User: The target is a glycosyl transferase from Actinomycetes, possibly just one domain of it, and the starting design is a 69-residue minibinder.

Target sequence: MPDATTVVAVVVTWNRRELLRETLAALRAQTHRLARVVVVDNASDDGTGELLRDELAAGTGDLEVVTARHNTGGAGGFALGIRHALGDAGTACDALWLMDDDTVPTATALAELVRARDTHPLGTPAVVASRVVWTDGRDHPMNTPRPSPFATPRERAAAAAIGCVPVRSASFVSVLCDAAVVRERGLPVADYFLWNDDFEYSTRLVRGGHAIACPRSVVVHNTKTFGSTDADPGPRFYFEVRNKVWMWTRSRSLSPWEKAVYGGSSLLRWGRTVARSTDRAVLLAGLRRGLRDGVSRGPRPTEAVLDDAVGERR

Starting design: MDDDDDDFDDDEDEELYKEFEKDYFKLLKEFVKIIPDFDDPDTFFKVFQKFLEKFLELVEKFASKLKKR

The two are predicted to dock like this:
């Protein structure tokens, strides 16, 4: 019996050499064999390049490295990795496993995602997300997808039959994306740089189809402190604001009704985020600039952003 | 250290946040009433820009009333 599903992993890294080493070891240990592992090195300067060269020289066989000339953020990194993984027309790839460089999957994490994908009663889901746990085993609620409030009883029953829950979105911590849907819907929007790129992309992939979270697929998010997206973001609040405006005005990932619900919630949360900040002036400046820039211009075309960032292949 | 339900230093700040919520929902309701009345993407964009400007004013007013941290 050939491996039923050809999976290519995509990992984006920036200055996390030791965590990346752990993630790569866990990917090699998966009970479902990965066809390829694509690592995007987002212009690290901490010895990551040397680590990756050593891994390539050791002949692991399935590793491919894309090196950016400058940090393109998570958004650009995943867009580069996905473009590389899909390659030329006809390159074999059934699904893409998108993963952070500080995530350590359990040995069966991929096998469980593939099982859920391949056995879903309503047909192949666009997205299958893992359960994300803390290093002490507690659930990591900010990175584990929430059940979809819009799921029908039929969708809930179908997901439950395979031990899963319907979802509308997923983070890039650990998500299996159907390659046919990725080819149809395109790449993440690279100009987002950071934050909301995974929300826009996963909701775009899922729209008109379905997605699930698979609790039997477990990954450990290898951070030292539990964090929240509502934590004080400092100057990075600019990206949260600008990218949400781009999503509301230049993306069809959400229906008009969904934009009203999710957008309304985001605006209310921004008020709370500003209020909680230790430096409200920084947050207000980010809000002002983010709103202005989000309205006045859209994201640059993804291919242009990636072409500017491409490192040498040989 | 940071419990999700106790984010403000005192009851005045919590009360001010509730005033902000009320004003935000009023602004949102006004915006929603005019959405079905336009078919033109450029008109939608201009109306949305005005909504965002008013939202920014609301947040700035709210922040100015809060105690320094």
């Amino acid at each position: 019996m050939p491996d039923a599903t050809t999976v290519v992993a995509v990992v984006v890294t920036w200055n996390r050499r030791e965590l990346l080493r752990e993630t790569l070891a866990a990917l090699r240990a998966q009970t479902h064999r990965l066809a390829r592992v694509v690592v995007v090195d987002n212009a690290s300067d901490d010895g990551t390049g040397e680590l990756l060269r050593d891994e390539l020289a050791a002949g692991t066989g399935d590793l491919e490295v894309v090196t950016a000339r400058h940090n393109t953020g998570g958004a650009g990194g995943f867009a580069l990795g996905i473009r590389h993984a899909l390659g030329d027309a006809g390159t074999a790839c059934d699904a893409l496993w998108l993963m952070d460089d500080d995530t350590v999957p359990t040995a069966t994490a991929l096998a469980e995602l593939v099982r859920a994908r391949d056995t879903h009663p309503l047909g192949t889901p666009a997205v299958v997300a893992s359960r994300v746990v803390w290093t002490d085993g507690r659930d990591h609620p900010m990175n584990t997808p929430r059940p979809s409030p819009f799921a029908t009883p039929r969708e809930r029953a179908a997901a439950a039959a395979i031990g899963c829950v319907p979802v509308r979105s997923a983070s890039f911590v650990s998500v299996l994306c159907d390659a046919a849907v990725v080819r149809e819907r395109g790449l993440p929007v690279a100009d987002y740089f950071l934050w909301n790129d995974d929300f826009e992309y996963s909701t775009r992939l899922v729209r008109g189809g379905h997605a699930i979270a698979c609790p039997r697929s477990v990954v450990v998010h290898n951070t030292k402190t539990f964090g929240s997206t509502d934590a004080d973001p400092g100057p990075r609040f600019y990206f949260e604001v600008r990218n949400k405006v781009w999503m509301w005005t230049r993306s069809r990932s959400l229906s008009p009704w969904e934009k009203a619900v999710y957008g309304g919630s985001s605006l209310l949360r921004w008020g709370r985020t500003v209020a909680r900040s230790t430096d409200r002036a920084v947050l207000l400046a980010g809000l002002r600039r983010g709103l202005r820039d989000g309205v006045s211009r859209g994201p640059r075309p993804t291919e242009a952003v990636l072409d500017d960032a491409v490192g040498e292949r040989r | 250290m940071d419990d999700d339900d106790d984010d403000f230093d005192d009851d005045e700040d919590e009360e001010l946040y509730k005033e902000f919520e009320k004003d935000y929902f009023k602004l949102l309701k006004e915006f929603v009433k005019i959405i079905p009345d336009f078919d033109d993407p450029d008109t939608f964009f201009k109306v949305f820009q005005k909504f965002l400007e008013k939202f920014l004013e609301l947040v700035e007013k709210f922040a100015s009333k809060l105690k320094k941290r």

How does the binder sit on the target?

Reply: It lays two helices against a helical patch. From the binder's first helix, Y17 meets the target's R272, while F20 and Y24 cover the target's G271 and G264. The second helix sets a row of hydrophobic side chains, running from F45 to L66, along the target from T249 to R280, and the binder's E60 forms a salt bridge with the target's R288.

Every structure and binding effect here is computed, not measured. Residues numbered up to 69 are the binder's, and those in the 200s are the target's. Each step is compared with the parent sequence, meaning the best design so far.

User: Is F55L together with L66D an upgrade over the starting design?

Reply: No, it's a predicted downgrade. In the second helix, F55 lies against the target's L267 and W270, and L66 against A275 and R280. The variant has no reliable pose, so its contacts can't be read. Shrinking one hydrophobic side chain and charging another could each cost something, but this step can't separate them. The starting design remains the parent sequence.

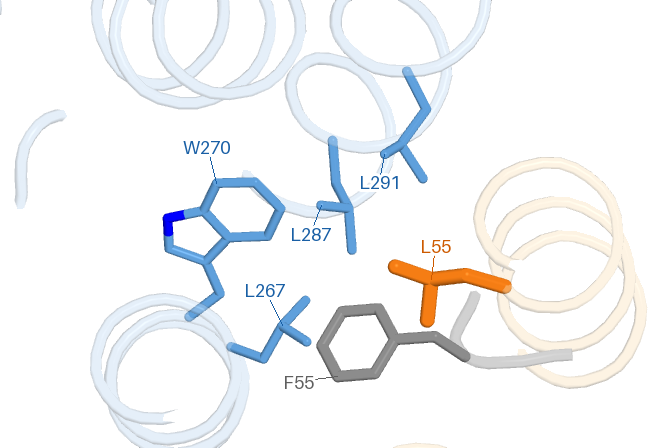
F55L beside target L267, W270, L287 and L291, with the old side chain gray, the new one orange and the target's residues blue. In every panel, a dashed line is a polar contact in that particular model; some don't hold up in repeat predictions, and the text doesn't count them.

User: How does A63V change binding?

Reply: It greatly boosts predicted binding. A63, late in the second helix, only grazes the target's V274, R280 and L284. Valine settles against R280 and L284, although the binder's R69 loses its contact with R280. The two extra methyl groups probably fill a gap between the leucine and the arginine, whose stem is nonpolar. A63V joins the parent sequence.

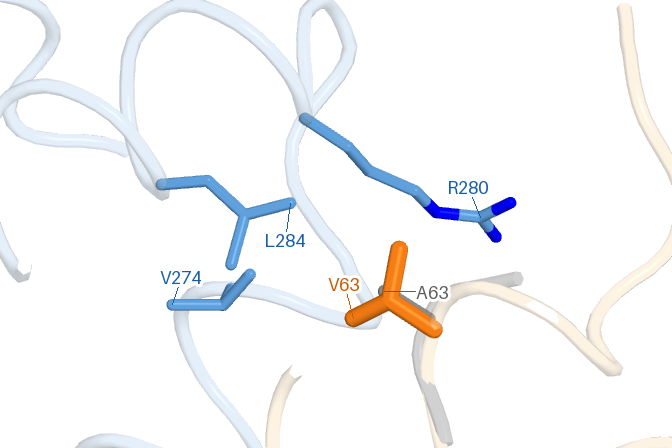
A63V near target V274, R280 and L284.

User: What does F45W do to affinity?

Reply: It lowers the predicted affinity. At this second-helix position, tryptophan touches the same target residues as phenylalanine: T249, R250 and V295. R69 even regains R280. The contacts don't explain the loss, though the larger ring may fit less comfortably. F45 stays.

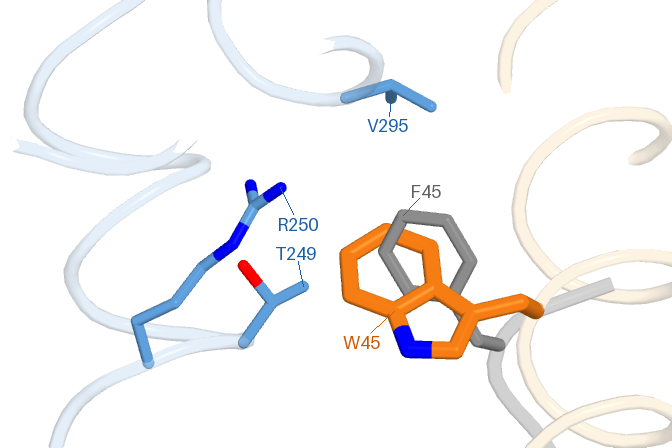
F45W with target T249, R250 and V295.

User: Does the Y17R variant bind more tightly than the parent sequence?

Reply: No, its modelled binding is much weaker. Y17 rests against the target's R272 and hydrogen-bonds to it. Arginine hardly reaches R272, and the binder shifts position. A likely reason is that a ring suited to lying along an arginine gives way to a positive charge that repels it. Y17 stays.

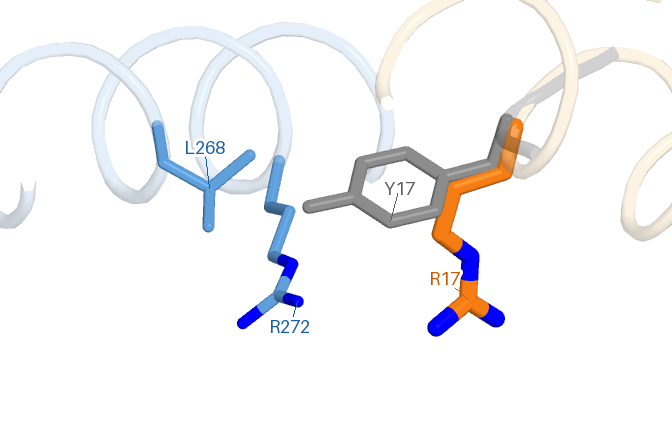
Y17R next to target L268 and R272.

User: How should Y24R rank against the parent sequence?

Reply: Far below it in predicted binding. Y24, in the first helix, covers the target's G264, L267 and L268 and hydrogen-bonds to the backbone of G264. With arginine, the binder can't be placed with any certainty. Glycine leaves a flat spot that suits a ring, and a flexible, charged side chain probably makes a poor replacement among those leucines. Y24 is kept.

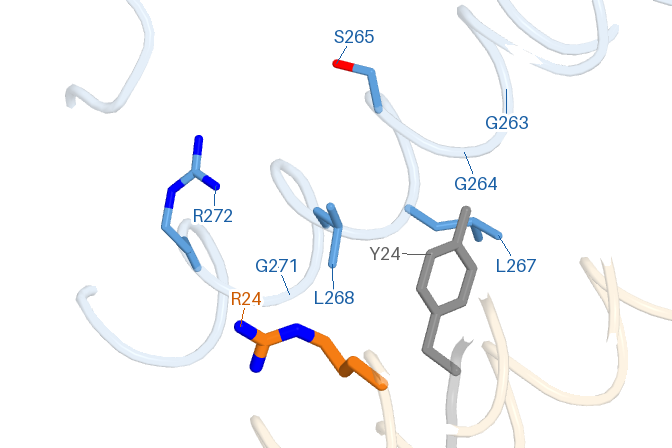
Y24R by the target stretch that includes G264, L267 and L268.

User: How would you describe the impact of P36F on binding?

Reply: Positive, according to the prediction. Neither proline nor phenylalanine holds a consistent contact with the target at this step, so the interface offers no direct explanation. Position 36 is in the first helix, and removing a proline could change that helix's shape or stability, but that is conjecture. P36F is carried forward alongside A63V.

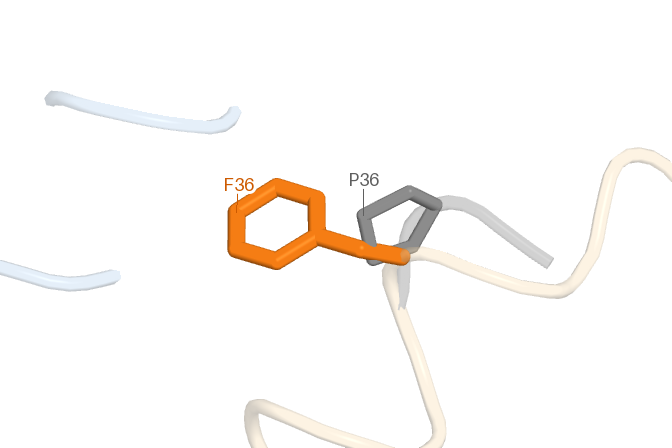
P36F, with no target residue close enough to be drawn.

User: Is F45L with F62W an upgrade over the parent sequence?

Reply: No, it's a large predicted downgrade. L45 keeps the target's T249 and R250 but no longer reaches V295, and W62 gives up the contact F62 has with A275. The first helix changes its grip too: F31 gains A260, and I35 and F36 gain P256, while F8 loses A275 and R276, and F25 loses L268. Either substitution could be responsible, although alongside F45W this hints that phenylalanine is a good size for position 45. Neither is kept.

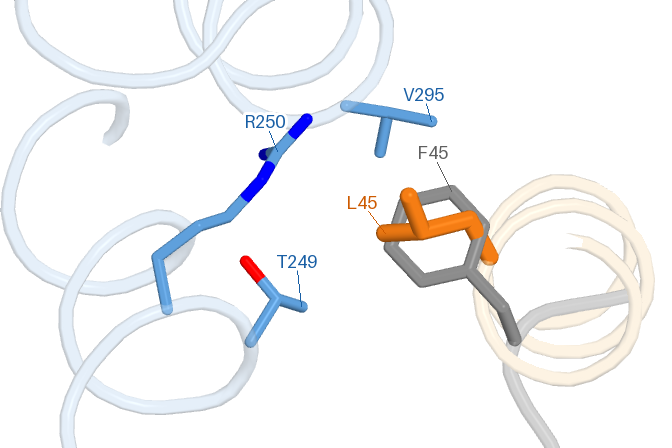
F45L with target T249, R250 and V295.

User: Briefly, how do E21M and L66D together change binding?

Reply: They sharply erode predicted binding. In the parent sequence, E21 in the first helix leans on the target's L268, and L66 on A275 and R280. The variant yields no trustworthy arrangement. Both variants carrying L66D share that problem, which suggests aspartate is a poor replacement even near an arginine, but neither tests it alone. Both substitutions are dropped.

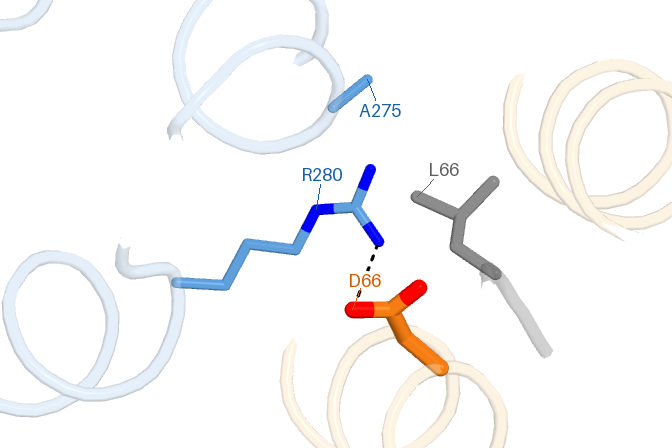
L66D near target A275 and R280.

User: What do F8D and E60Y together do to affinity?

Reply: They lower the predicted affinity a great deal. F8, early in the first helix, touches the target's A275 and R276, whereas aspartate has no lasting contact. Y60 trades the salt bridge with R288 for a contact with L284, which V63 then loses. Y17 gains A275 and F20 gains L268, but Y17's hydrogen bond to R272 disappears. The lost salt bridge is a plausible cost, though the two substitutions can't be disentangled. The parent sequence stands.

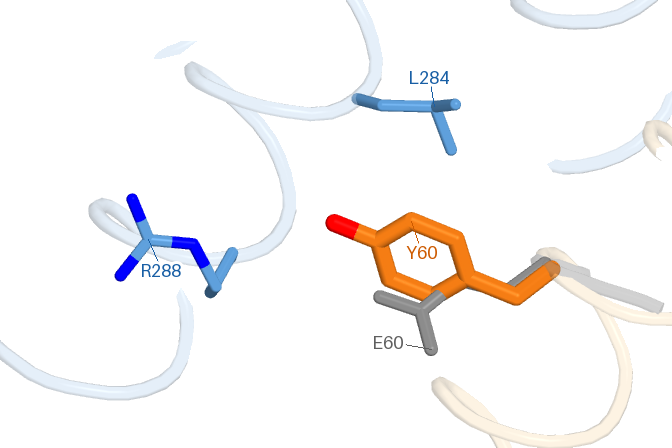
E60Y beside target L284 and R288.

User: Does the D6H variant bind more tightly than the parent sequence?

Reply: No, predicted binding is essentially unchanged. D6, near the binder's N-terminus, merely brushes the target's R276, and histidine makes no persistent contact. The position seems too peripheral for its charge to matter much. D6 stays.

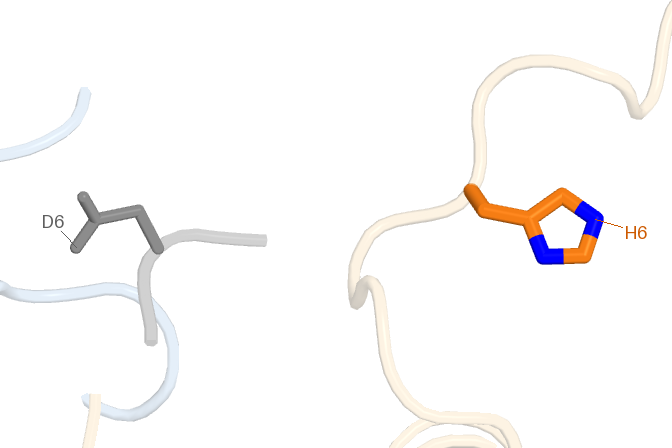
D6H, with the old binder laid onto the new pose and no target residue near enough to be drawn.

User: Where does L66Y rank against the parent sequence?

Reply: Far below it, as modelled. Leucine sits against the target's A275 and R280, and with tyrosine no dependable pose emerges. This substitution comes alone, so the loss traces to position 66. Taken with the aspartate variants, it suggests the site wants a moderately sized nonpolar side chain, though the uncertain structures can't show why. L66 stays.

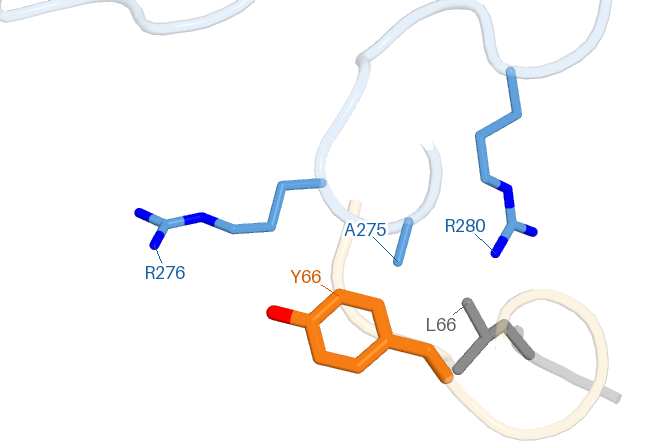
L66Y near target A275, R276 and R280.

User: What is the impact of L28F with K67E on binding?

Reply: Positive, in the model. L28, in the first helix, scarcely reaches the target's G264, while phenylalanine lies against it. Near the end of the second helix, K67 hydrogen-bonds to R280 through its backbone, and glutamate forms a salt bridge with that arginine instead. Covering a glycine and pairing opposite charges are both plausible gains, but neither can take the credit alone.

Elsewhere, F31 gains W248 and A260, and Y17 gains A275. F8 lets go of A275 and R276, and Y17 loses its hydrogen bond to R272, so those contacts appear dispensable. Both substitutions enter the parent sequence.

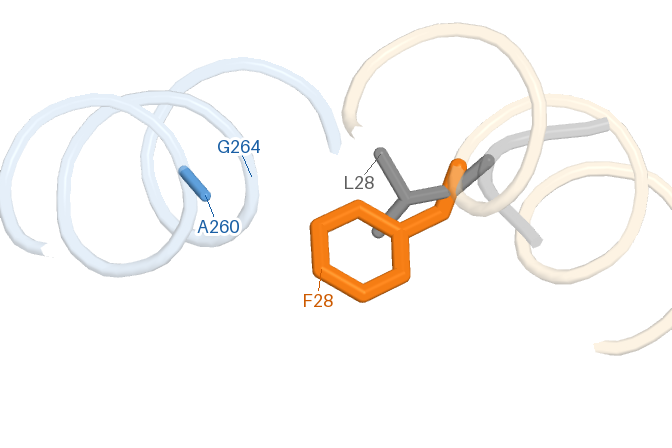
L28F with target A260 and G264.

User: Is L52F with F55Y an upgrade over the parent sequence?

Reply: No, it's predicted to be a sideways move. In the middle of the second helix, F52 keeps leucine's contacts with the target's L291 and V295 and adds V245 and W248. Y55 keeps L267, W270 and L287 and adds a hydrogen bond to the backbone of L267. Meanwhile Q49 loses V295. The added contacts bring no net benefit, perhaps because burying a hydroxyl has its own cost, or because the two substitutions offset each other. Neither is adopted.

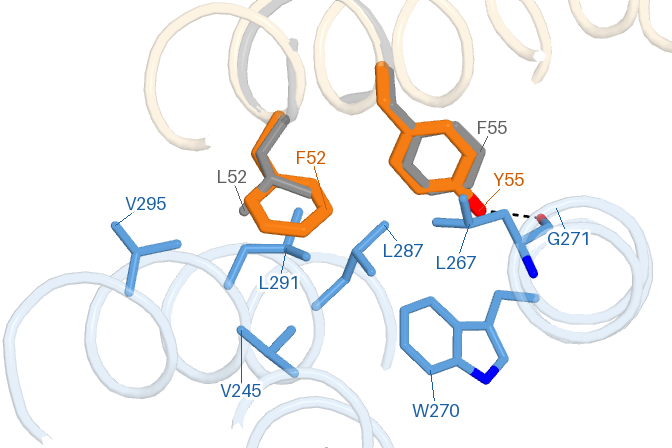
L52F and F55Y among target residues including V245, L267, W270, L291 and V295.

User: In short, how does F51D change binding?

Reply: It erodes predicted binding. F51, in the second helix, rests on the target's L267, and aspartate doesn't maintain that contact. F31 also loses W248 and A260. A short, charged side chain is ill suited to covering a leucine, and the ring at 51 may also help hold the first helix in place. F51 stays.

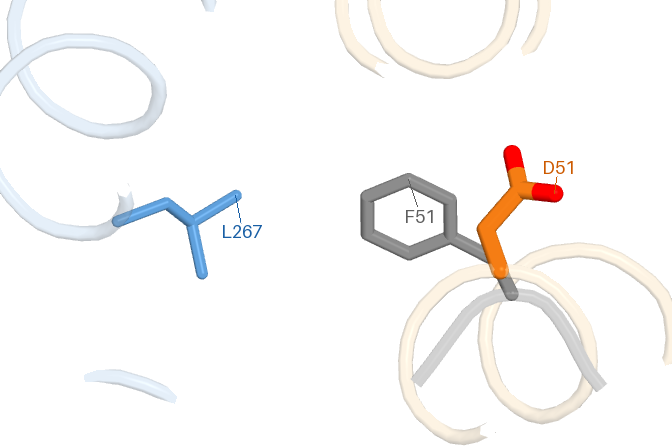
F51D next to target L267.

User: What does I35Y do to affinity?

Reply: Nothing meaningful, as predicted affinity holds steady. I35, late in the first helix, touches the target's P256 and K259. Tyrosine keeps both, reaches W248 and hydrogen-bonds to its backbone. F48 gains W248 and L52 gains V245, while F55 loses L287. There appears to be room for a larger side chain here, but no clear reward for it. I35 stays.

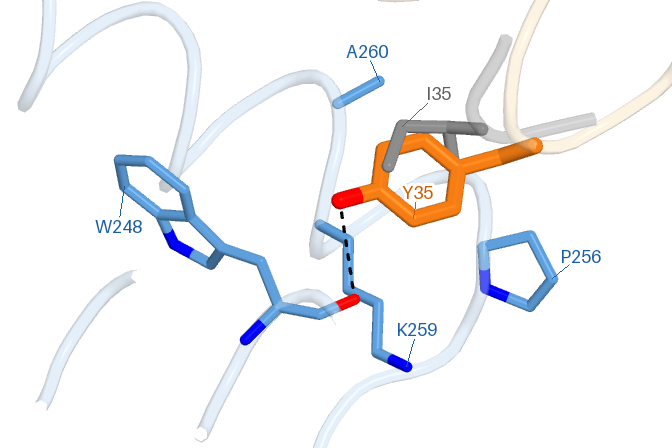
I35Y with target W248, P256, K259 and A260.

User: Which design comes out best overall?

Reply: The one carrying L28F, P36F, A63V and K67E. Its predicted binding is far better than the starting design's, and its interface is modelled with confidence. In this complex, F36 does touch the target, at P256 and W257.

Final design: MDDDDDDFDDDEDEELYKEFEKDYFKLFKEFVKIIFDFDDPDTFFKVFQKFLEKFLELVEKFVSKLEKR

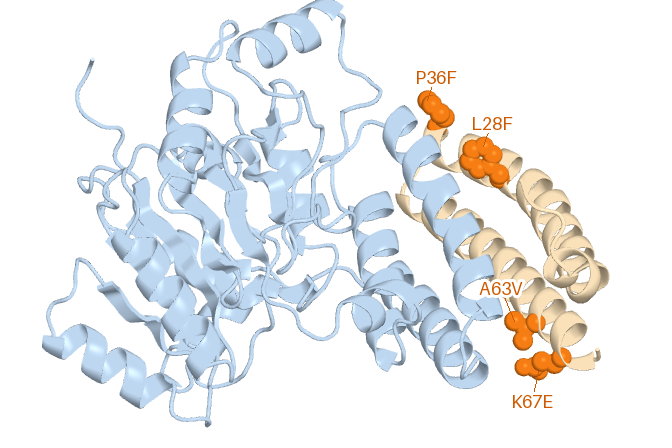
The whole final complex, with the target pale blue, the binder pale orange and the side chains that differ from the start as orange spheres.

User: What does this target want from a binder?

Reply: The predictions favor a broad hydrophobic face with acidic residues near the target's arginines. On the first helix, that means aromatic rings: Y17 along R272, and F20, Y24, F28 and F31 over the glycine-rich surface from G263 to G271. Phenylalanine is also preferred to proline at 36.

On the second helix, they favor phenylalanine at 45 by T249 and R250, and at 51 on L267. L52, F55, L56 and V59 continue the nonpolar strip, with valine at 63 filling in beside L284 and leucine at 66 against A275 and R280. The best design also pairs E60 with R288 and E67 with R280, though neither glutamate is tested alone.

They disfavor arginine at 17 or 24, aspartate at 51 and probably at 66, and larger rings in place of F45 or L66. Extra bulk and hydrogen bonds at 35, or at 52 and 55 together, are tolerated but bring no predicted gain.